The surface this binder covers on PstB1, a bacterial protein, is a largely hydrophobic set of β-strands, bordered by helices and loops that carry charged side chains. The starting design, a 64-residue minibinder, pairs its first and fourth strands with the target's strands and lays a helix alongside.

Target sequence: MLTNSNPHSTGTVLKVDKADIYYGNYRAVRDVSIDIPKNRVTAFIGPSGCGKSTILRCFNRLNDLIHGFRIDGKVFYHNQDIYSQEVDPVEVRKCIGMVFQRPNPFPKSIYDNVVYGARLNGYKGDLDELVETSLRRAALWEEVKDKLKESGFSLSGGQQQRLCIARTIAAQPEVLLMDEPCSALDSIQFQL

Starting binder: EDDFIVNGFKVVSFEVVEDDDGRRLRPVDDDDEDVDFDAAFAAFIAALGPNRTVLTASPRYRLR

A model of the two together, with the target as the first chain:
Amino acid sequence: MLTNSNPHSTGTVLKVDKADIYYGNYRAVRDVSIDIPKNRVTAFIGPSGCGKSTILRCFNRLNDLIHGFRIDGKVFYHNQDIYSQEVDPVEVRKCIGMVFQRPNPFPKSIYDNVVYGARLNGYKGDLDELVETSLRRAALWEEVKDKLKESGFSLSGGQQQRLCIARTIAAQPEVLLMDEPCSALDSIQFQL
Amino acid sequence: EDDFIVNGFKVVSFEVVEDDDGRRLRPVDDDDEDVDFDAAFAAFIAALGPNRTVLTASPRYRLR
Repeated sequence: MLTNSNPHSTGTVLKVDKADIYYGNYRAVRDVSIDIPKNRVTAFIGPSGCGKSTILRCFNRLNDLIHGFRIDGKVFYHNQDIYSQEVDPVEVRKCIGMVFQRPNPFPKSIYDNVVYGARLNGYKGDLDELVETSLRRAALWEEVKDKLKESGFSLSGGQQQRLCIARTIAAQPEVLLMDEPCSALDSIQFQL
Repeated sequence: EDDFIVNGFKVVSFEVVEDDDGRRLRPVDDDDEDVDFDAAFAAFIAALGPNRTVLTASPRYRLR
């Protein structure tokens, strides 16, 4: 058997159970069931328009912001249905971070971008150290270490994406969602 | 040509492995060895380390 399970990597952290997803009357996703393992990189593979991003965005409930969005079925983070009435999507987003396909730095300094979520979550450690560590992990520290007070908008598009990654890492989510990069190319605006 | 659209998308998992050349992604199932991400994207993901849970909907892959 090829089941070479590693004890610290055997759990399912995210699960979709028989999901149908609608935008108004349009059914964008049909009868999808998926298990996402902990401590792995999992990719959705398929053509544009097959529902990959729609499913991805269910895990932190970003689709709640879309007019007409409705989901039938269940979506679990560990053993909790994150679409149940008792679940606050803000609390979900503390545990499940998102990096979008297009860069979306805040209108803040590089430093303040990185610490934003950590501060909101009550981080008590050394913020300077957190910034350096997070930017190093996003492979951006050496490029920006001497200009942390400058606006995140001053960076190139690639640097801005790595800044958004550092921001998400600094908030220490258990799960990182990355919608890279297909949907950015769906908007011709980002190629100018 | 588009059975994948009717049945949804394929879900493939990778582990981060570290060797003499640094960190790389290796498919958990050998049958998925023909999936190949954009190199810059794969390098970013691998550099985050083996104890991360990452889920991506990337269109920048190649079937070898």

All structures here are computed, and each outcome is a prediction judged at the interface, not a measurement. Each mutant is made from, and compared with, the best design so far, called the template.

## Mutant 1

Q: What does F41V, a smaller side chain in the binder's helix, do?

A: It ties with the template in the prediction and is not kept. Phe41 has no steady partner, whereas Val41 touches the target's Pro181 and Cys182. Binder Asp38 also comes near the target's Asp186, and these like charges may offset any gain.

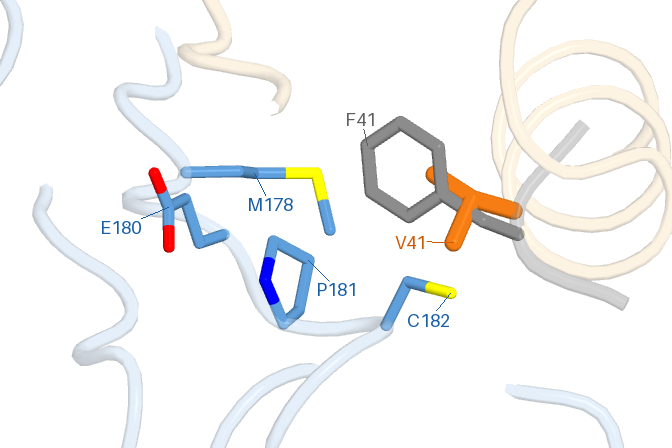
F41V, with the old side chain gray, the new one orange, and target Met178, Glu180, Pro181 and Cys182 blue. Only one of the repeated predictions is pictured each time, with dashes for its possible hydrogen bonds; the description keeps to bonds found in a majority of the models.

## Mutant 2

Q: How does F4Y, which adds a hydroxyl in a binder loop, fare?

A: Predicted binding is about the same, so the template stays. Phe4 makes no lasting contact and Tyr4 only grazes the target's Arg27, which probably leaves the hydroxyl little to do.

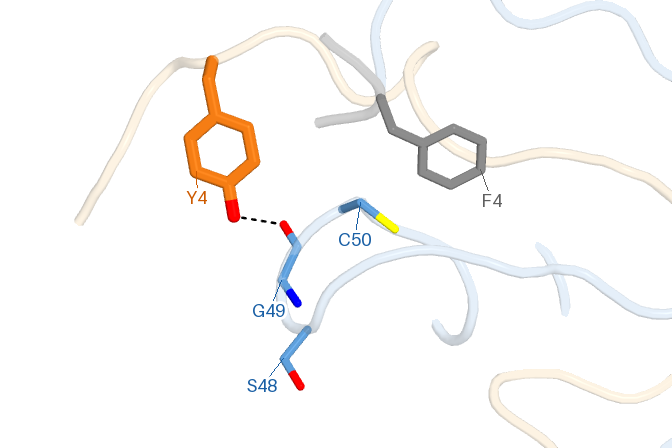
F4Y, with the old binder laid onto the new pose, beside target Ser48, Gly49 and Cys50.

## Mutant 3

Q: What follows from D36E, which lengthens an acidic side chain in the binder's third strand?

A: The mutant outperforms the template in silico and replaces it. Neither Asp36 nor Glu36 holds on to the target. Elsewhere, binder Val12 gains contact with target Ala43, and binder Phe41 with target Pro181. The benefit may be indirect, since contacts at the swapped position do not explain it.

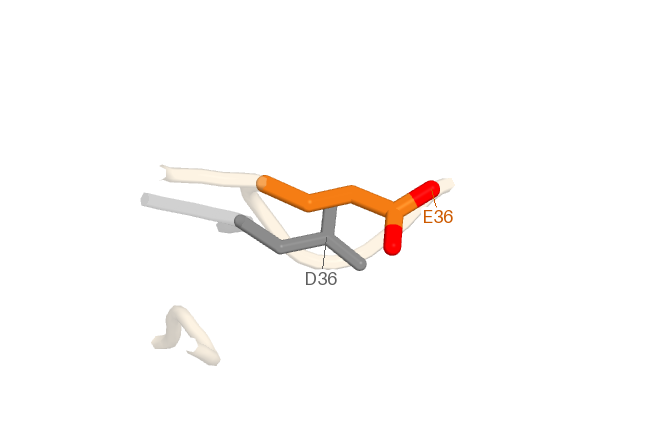
D36E, with no target residue close enough to be drawn.

## Mutant 4

Q: What about S58N, an amide for a hydroxyl just after the binder's fourth strand?

A: It comes out level in the prediction and is set aside. Like Ser58, Asn58 pairs with the backbone of target Phe44, hydrogen-bonds to target Lys52 and rests against target Glu180. It adds only some packing against that lysine.

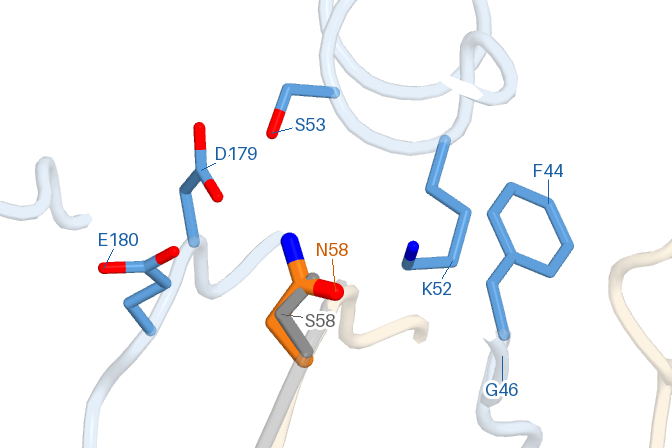
S58N among target Phe44, Lys52, Ser53 and Glu180.

## Mutant 5

Q: What happens when V54P puts proline in the binder's fourth strand?

A: The swap is predicted to weaken binding greatly and is dropped. Val54 makes backbone hydrogen bonds with the target's Arg40 and Thr42. Pro54 still touches target Val41 but loses the bond to Arg40. Proline has no backbone NH to donate, so broken strand pairing is the likely cause.

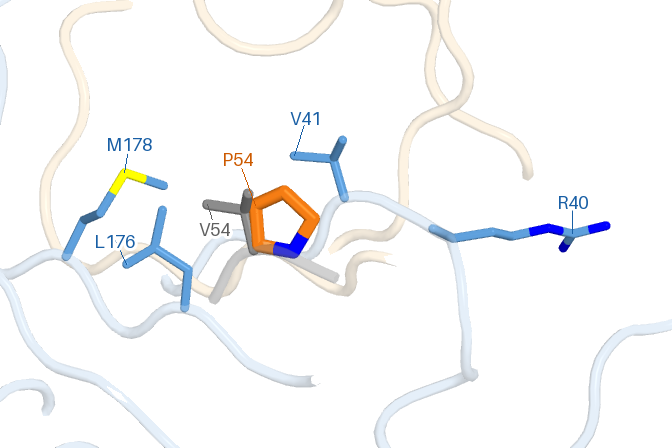
V54P beside target Arg40, Val41, Leu176 and Met178.

## Mutant 6

Q: How does F14W, a larger ring in the binder's first strand, compare?

A: It underperforms in silico, and Phe14 stays. Trp14 keeps the backbone bond to target Val41 and adds packing against that residue and target Ala43, while binder Val12 loses Ala43. The larger ring may displace its neighbour, so new contacts need not mean a better fit.

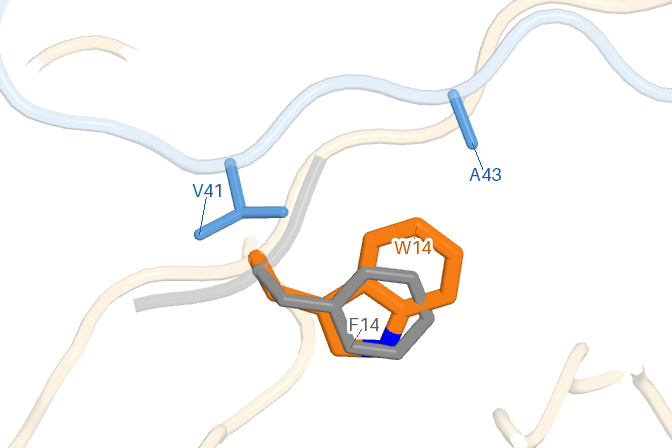
F14W next to target Val41 and Ala43.

## Mutant 7

Q: What does A40R+V54I+T56I do across the binder's helix and fourth strand?

A: The prediction hardly moves, and none of the swaps is kept. Arg40 touches target Gln189, where Ala40 touches target Phe190. Ile54 extends the valine's reach to the target's Leu176 and Met178. Ile56 gains target Pro181 but gives up the threonine's contact with target Ala43 and its hydrogen bond to the Met178 backbone. Gains and losses may cancel.

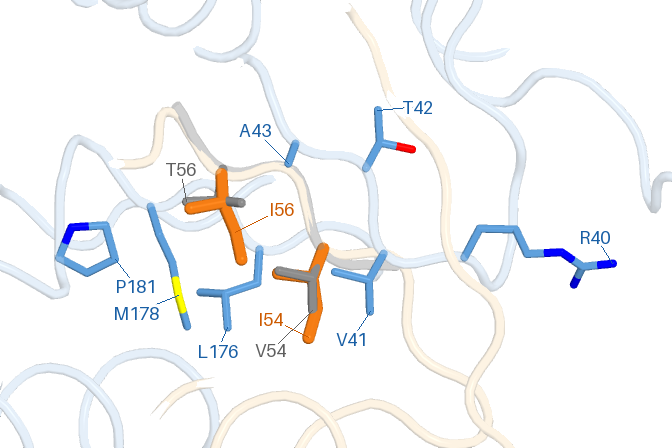
V54I+T56I with target Val41, Thr42, Ala43, Leu176, Met178 and Pro181.

## Mutant 8

Q: Where does I5D+V12I+V54A, in a loop and the binder's first and fourth strands, land?

A: It comes out behind in the prediction and is discarded. Ile5 lies against target Arg30, whereas Asp5 merely brushes target Val32. Ile12 loses the valine's packing with target Ala43, and Ala54 keeps its backbone bonds but no longer reaches target Val41. Thinner hydrophobic packing is a plausible cause, though no single swap can be blamed.

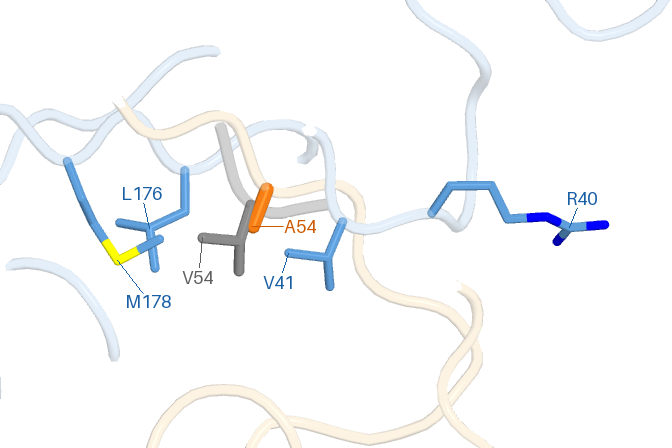
V54A near target Arg40, Val41, Leu176 and Met178.

## Mutant 9

Q: What if V12Y+T53Q+A57H enlarges side chains in the binder's first and fourth strands?

A: The mutant underperforms by a wide margin in silico, so the template stands. Tyr12 loses packing with target Ala43, while Gln53 adds contacts with the target's Val13, Lys38 and Glu174. His57 hydrogen-bonds to target Ser53 and Asp179, but forfeits the alanine's contact with target Leu56 and its backbone bond to target Glu180. That site may be too tight for a ring, although the swaps are not tested separately.

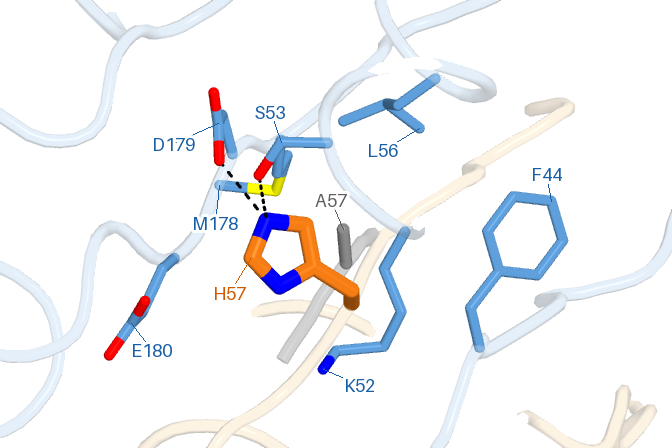
A57H among target Phe44, Lys52, Ser53, Leu56, Asp179 and Glu180.

## Mutant 10

Q: How does N51T+L55Y+A57Q, in and just before the binder's fourth strand, turn out?

A: It falls far behind in the prediction and is not kept. Leu55 nestles among the target's Ile36, Phe44, Leu56, Phe59 and Leu177. Tyr55 leaves that pocket and pairs with target Thr42 and Phe44, the usual partners of binder Thr56. Gln57 loses the alanine's backbone bonds to target Met178 and Glu180, pairing with Phe44 and Gly46 instead. The strand appears to slip out of register, which a new hydrogen bond from binder Thr51 to target Pro173 does not make up for.

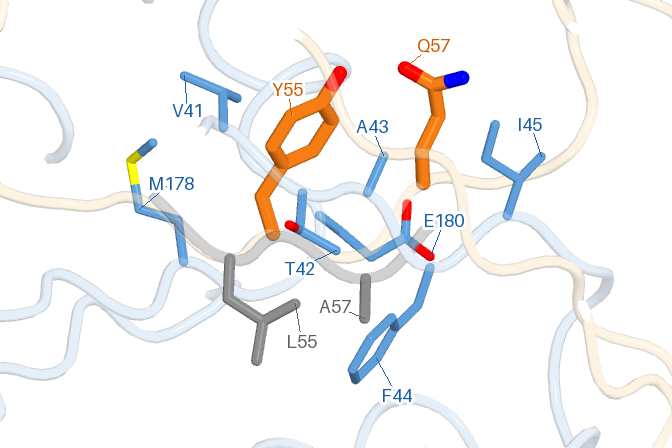
L55Y+A57Q with target Val41 through Ile45, Met178 and Glu180.

## Mutant 11

Q: What does V12K, a positive charge in the binder's first strand, bring?

A: It is predicted to weaken binding, and Val12 remains. Lys12 retains the backbone bond to target Ala43 and the contact with target Ile45, but no longer packs against Ala43. Binder Ser58 also loses its hydrogen bond to target Lys52. A compact valine probably suits the nonpolar Ala43 and Ile45 better than a long, charged chain does.

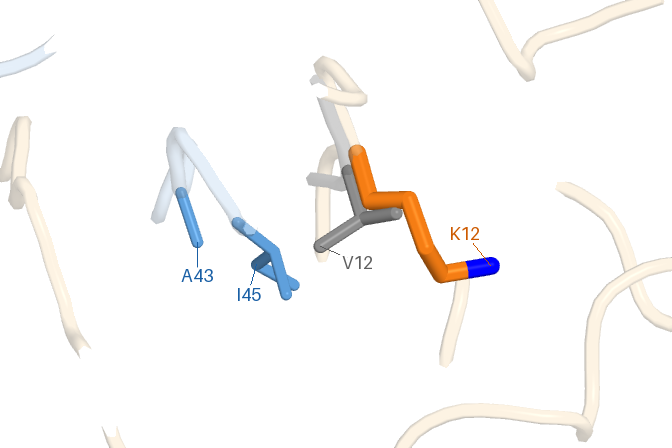
V12K beside target Ala43 and Ile45.

## Mutant 12

Q: What comes of R52I+T56I+S58N, in the binder's fourth strand and its flanking loops?

A: This mutant comes out ahead in the prediction and becomes the template. Arg52 sits near the target's like-charged Arg137, whereas Ile52 is neutral and touches the target only lightly. Ile56 again reaches target Pro181, Asn58 leans on target Lys52, and binder Thr53 gains a backbone bond to target Glu174. Relief of repulsion is a reasonable inference, since S58N alone and T56I in other company tie with their template. Still, R52I is never tried alone, so the credit belongs to the set.

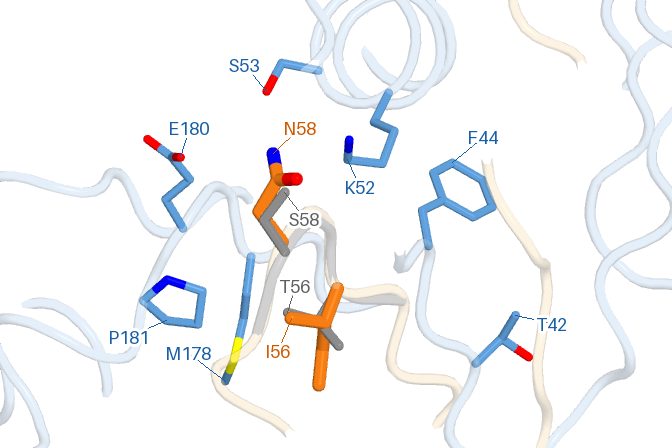
T56I+S58N with target Thr42, Phe44, Lys52, Met178, Glu180 and Pro181.

## Mutant 13

Q: How does K10R, one positive residue for another in the binder's first strand, fare?

A: It is predicted to strengthen binding and joins the template. Lys10 and Arg10 both pair with the backbone of target Ile45 and lie against that residue, so the contacts do not explain the gain.

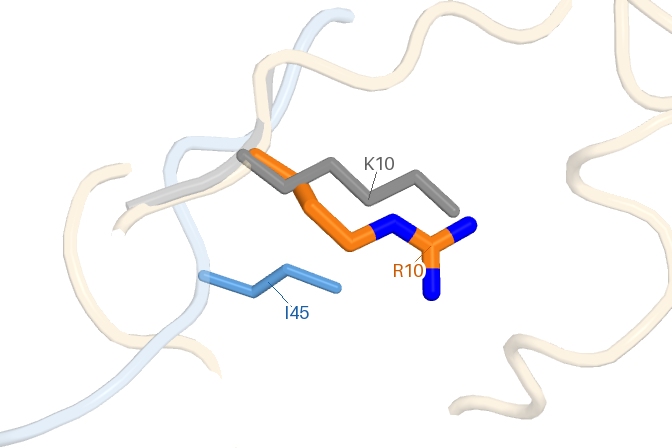
K10R next to target Ile45.

## Mutant 14

Q: What is the effect of L48Q+T53L+I56F on the binder's helix and fourth strand?

A: The mutant underperforms heavily in silico and is dropped. Gln48 adds a hydrogen bond to the backbone of target Arg137. Leu53 abandons the threonine's bonds to target Asn39 and Glu174 and enters the pocket that binder Leu55 fills in the template. Phe56 loses the isoleucine's contacts with target Met178 and Pro181 and its backbone bond to target Thr42. This looks like another register shift, though which swap drives it is unresolved.

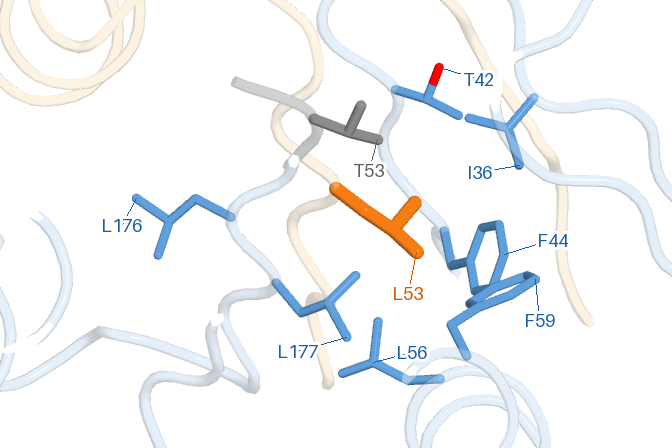
T53L, with the old binder laid onto the new pose, among target Ile36, Phe44, Leu56, Phe59 and Leu177.

## Mutant 15

Q: What does G8K+L48D+Y61N do in a loop, the helix and the fifth strand of the binder?

A: Predicted binding is much weaker, and the template is unchanged. Lys8, like Gly8, only skims the target near Pro47. Asp48 keeps the backbone bond to target Arg137 and now rests against it, but brings a charge near the target's nonpolar Ile169 and Leu176. Asn61 loses the tyrosine's contact with target Ile45, and binder Arg10 stops packing there too. Either the misplaced charge or the uncovering of Ile45 could contribute.

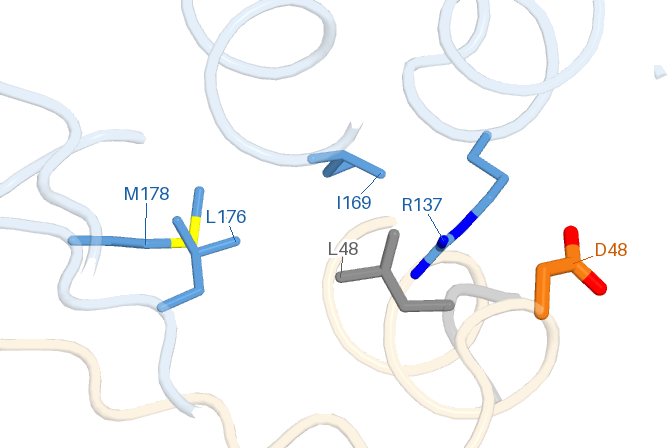
L48D near target Arg137, Ile169, Leu176 and Met178.

## What the target wants

The best design is mutant 13, which carries K10R+D36E+R52I+T56I+S58N. It comes out far ahead of the start in the prediction, and its interface is modelled with confidence.

Final binder: EDDFIVNGFRVVSFEVVEDDDGRRLRPVDDDDEDVEFDAAFAAFIAALGPNITVLIANPRYRLR

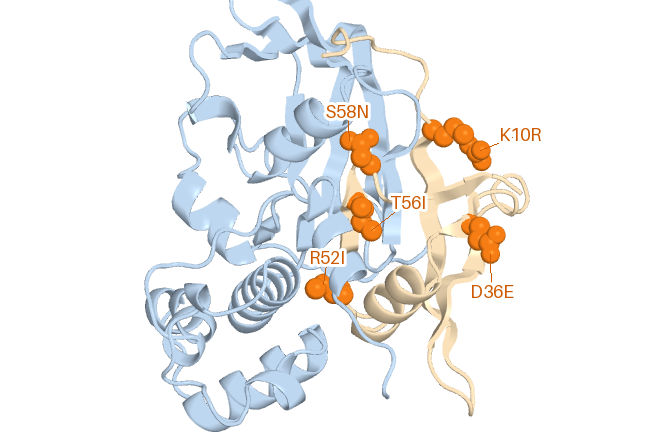
The final complex, with the target pale blue, the binder pale orange, and side chains that differ from the start as orange spheres.

Above all, the predictions favor unbroken strand pairing in the original register. Binder positions 10 to 14 run along target Val41 to Ile45, while positions 53 to 58 bond with both target Arg40 to Phe44 and target Glu174 to Glu180.

Along the binder's fourth strand, they favor threonine at 53, valine or perhaps isoleucine at 54, leucine in the hydrophobic pocket at 55, a β-branched residue at 56, alanine at 57 and a small hydrogen-bonding residue at 58. A neutral residue at 52 appears to suit the nearby target Arg137. Several of these preferences are inferred from combined swaps.

Elsewhere on the binder, the favored design has Arg10, Val12 and Tyr61 covering target Ile45, and phenylalanine at 14. Binder Phe9 and Phe44 add broad hydrophobic contact, though neither is varied.

The predictions disfavor proline in the paired fourth strand, charges beside nonpolar patches, and extra bulk that may crowd a neighbour or shift a strand, even when it brings new contacts.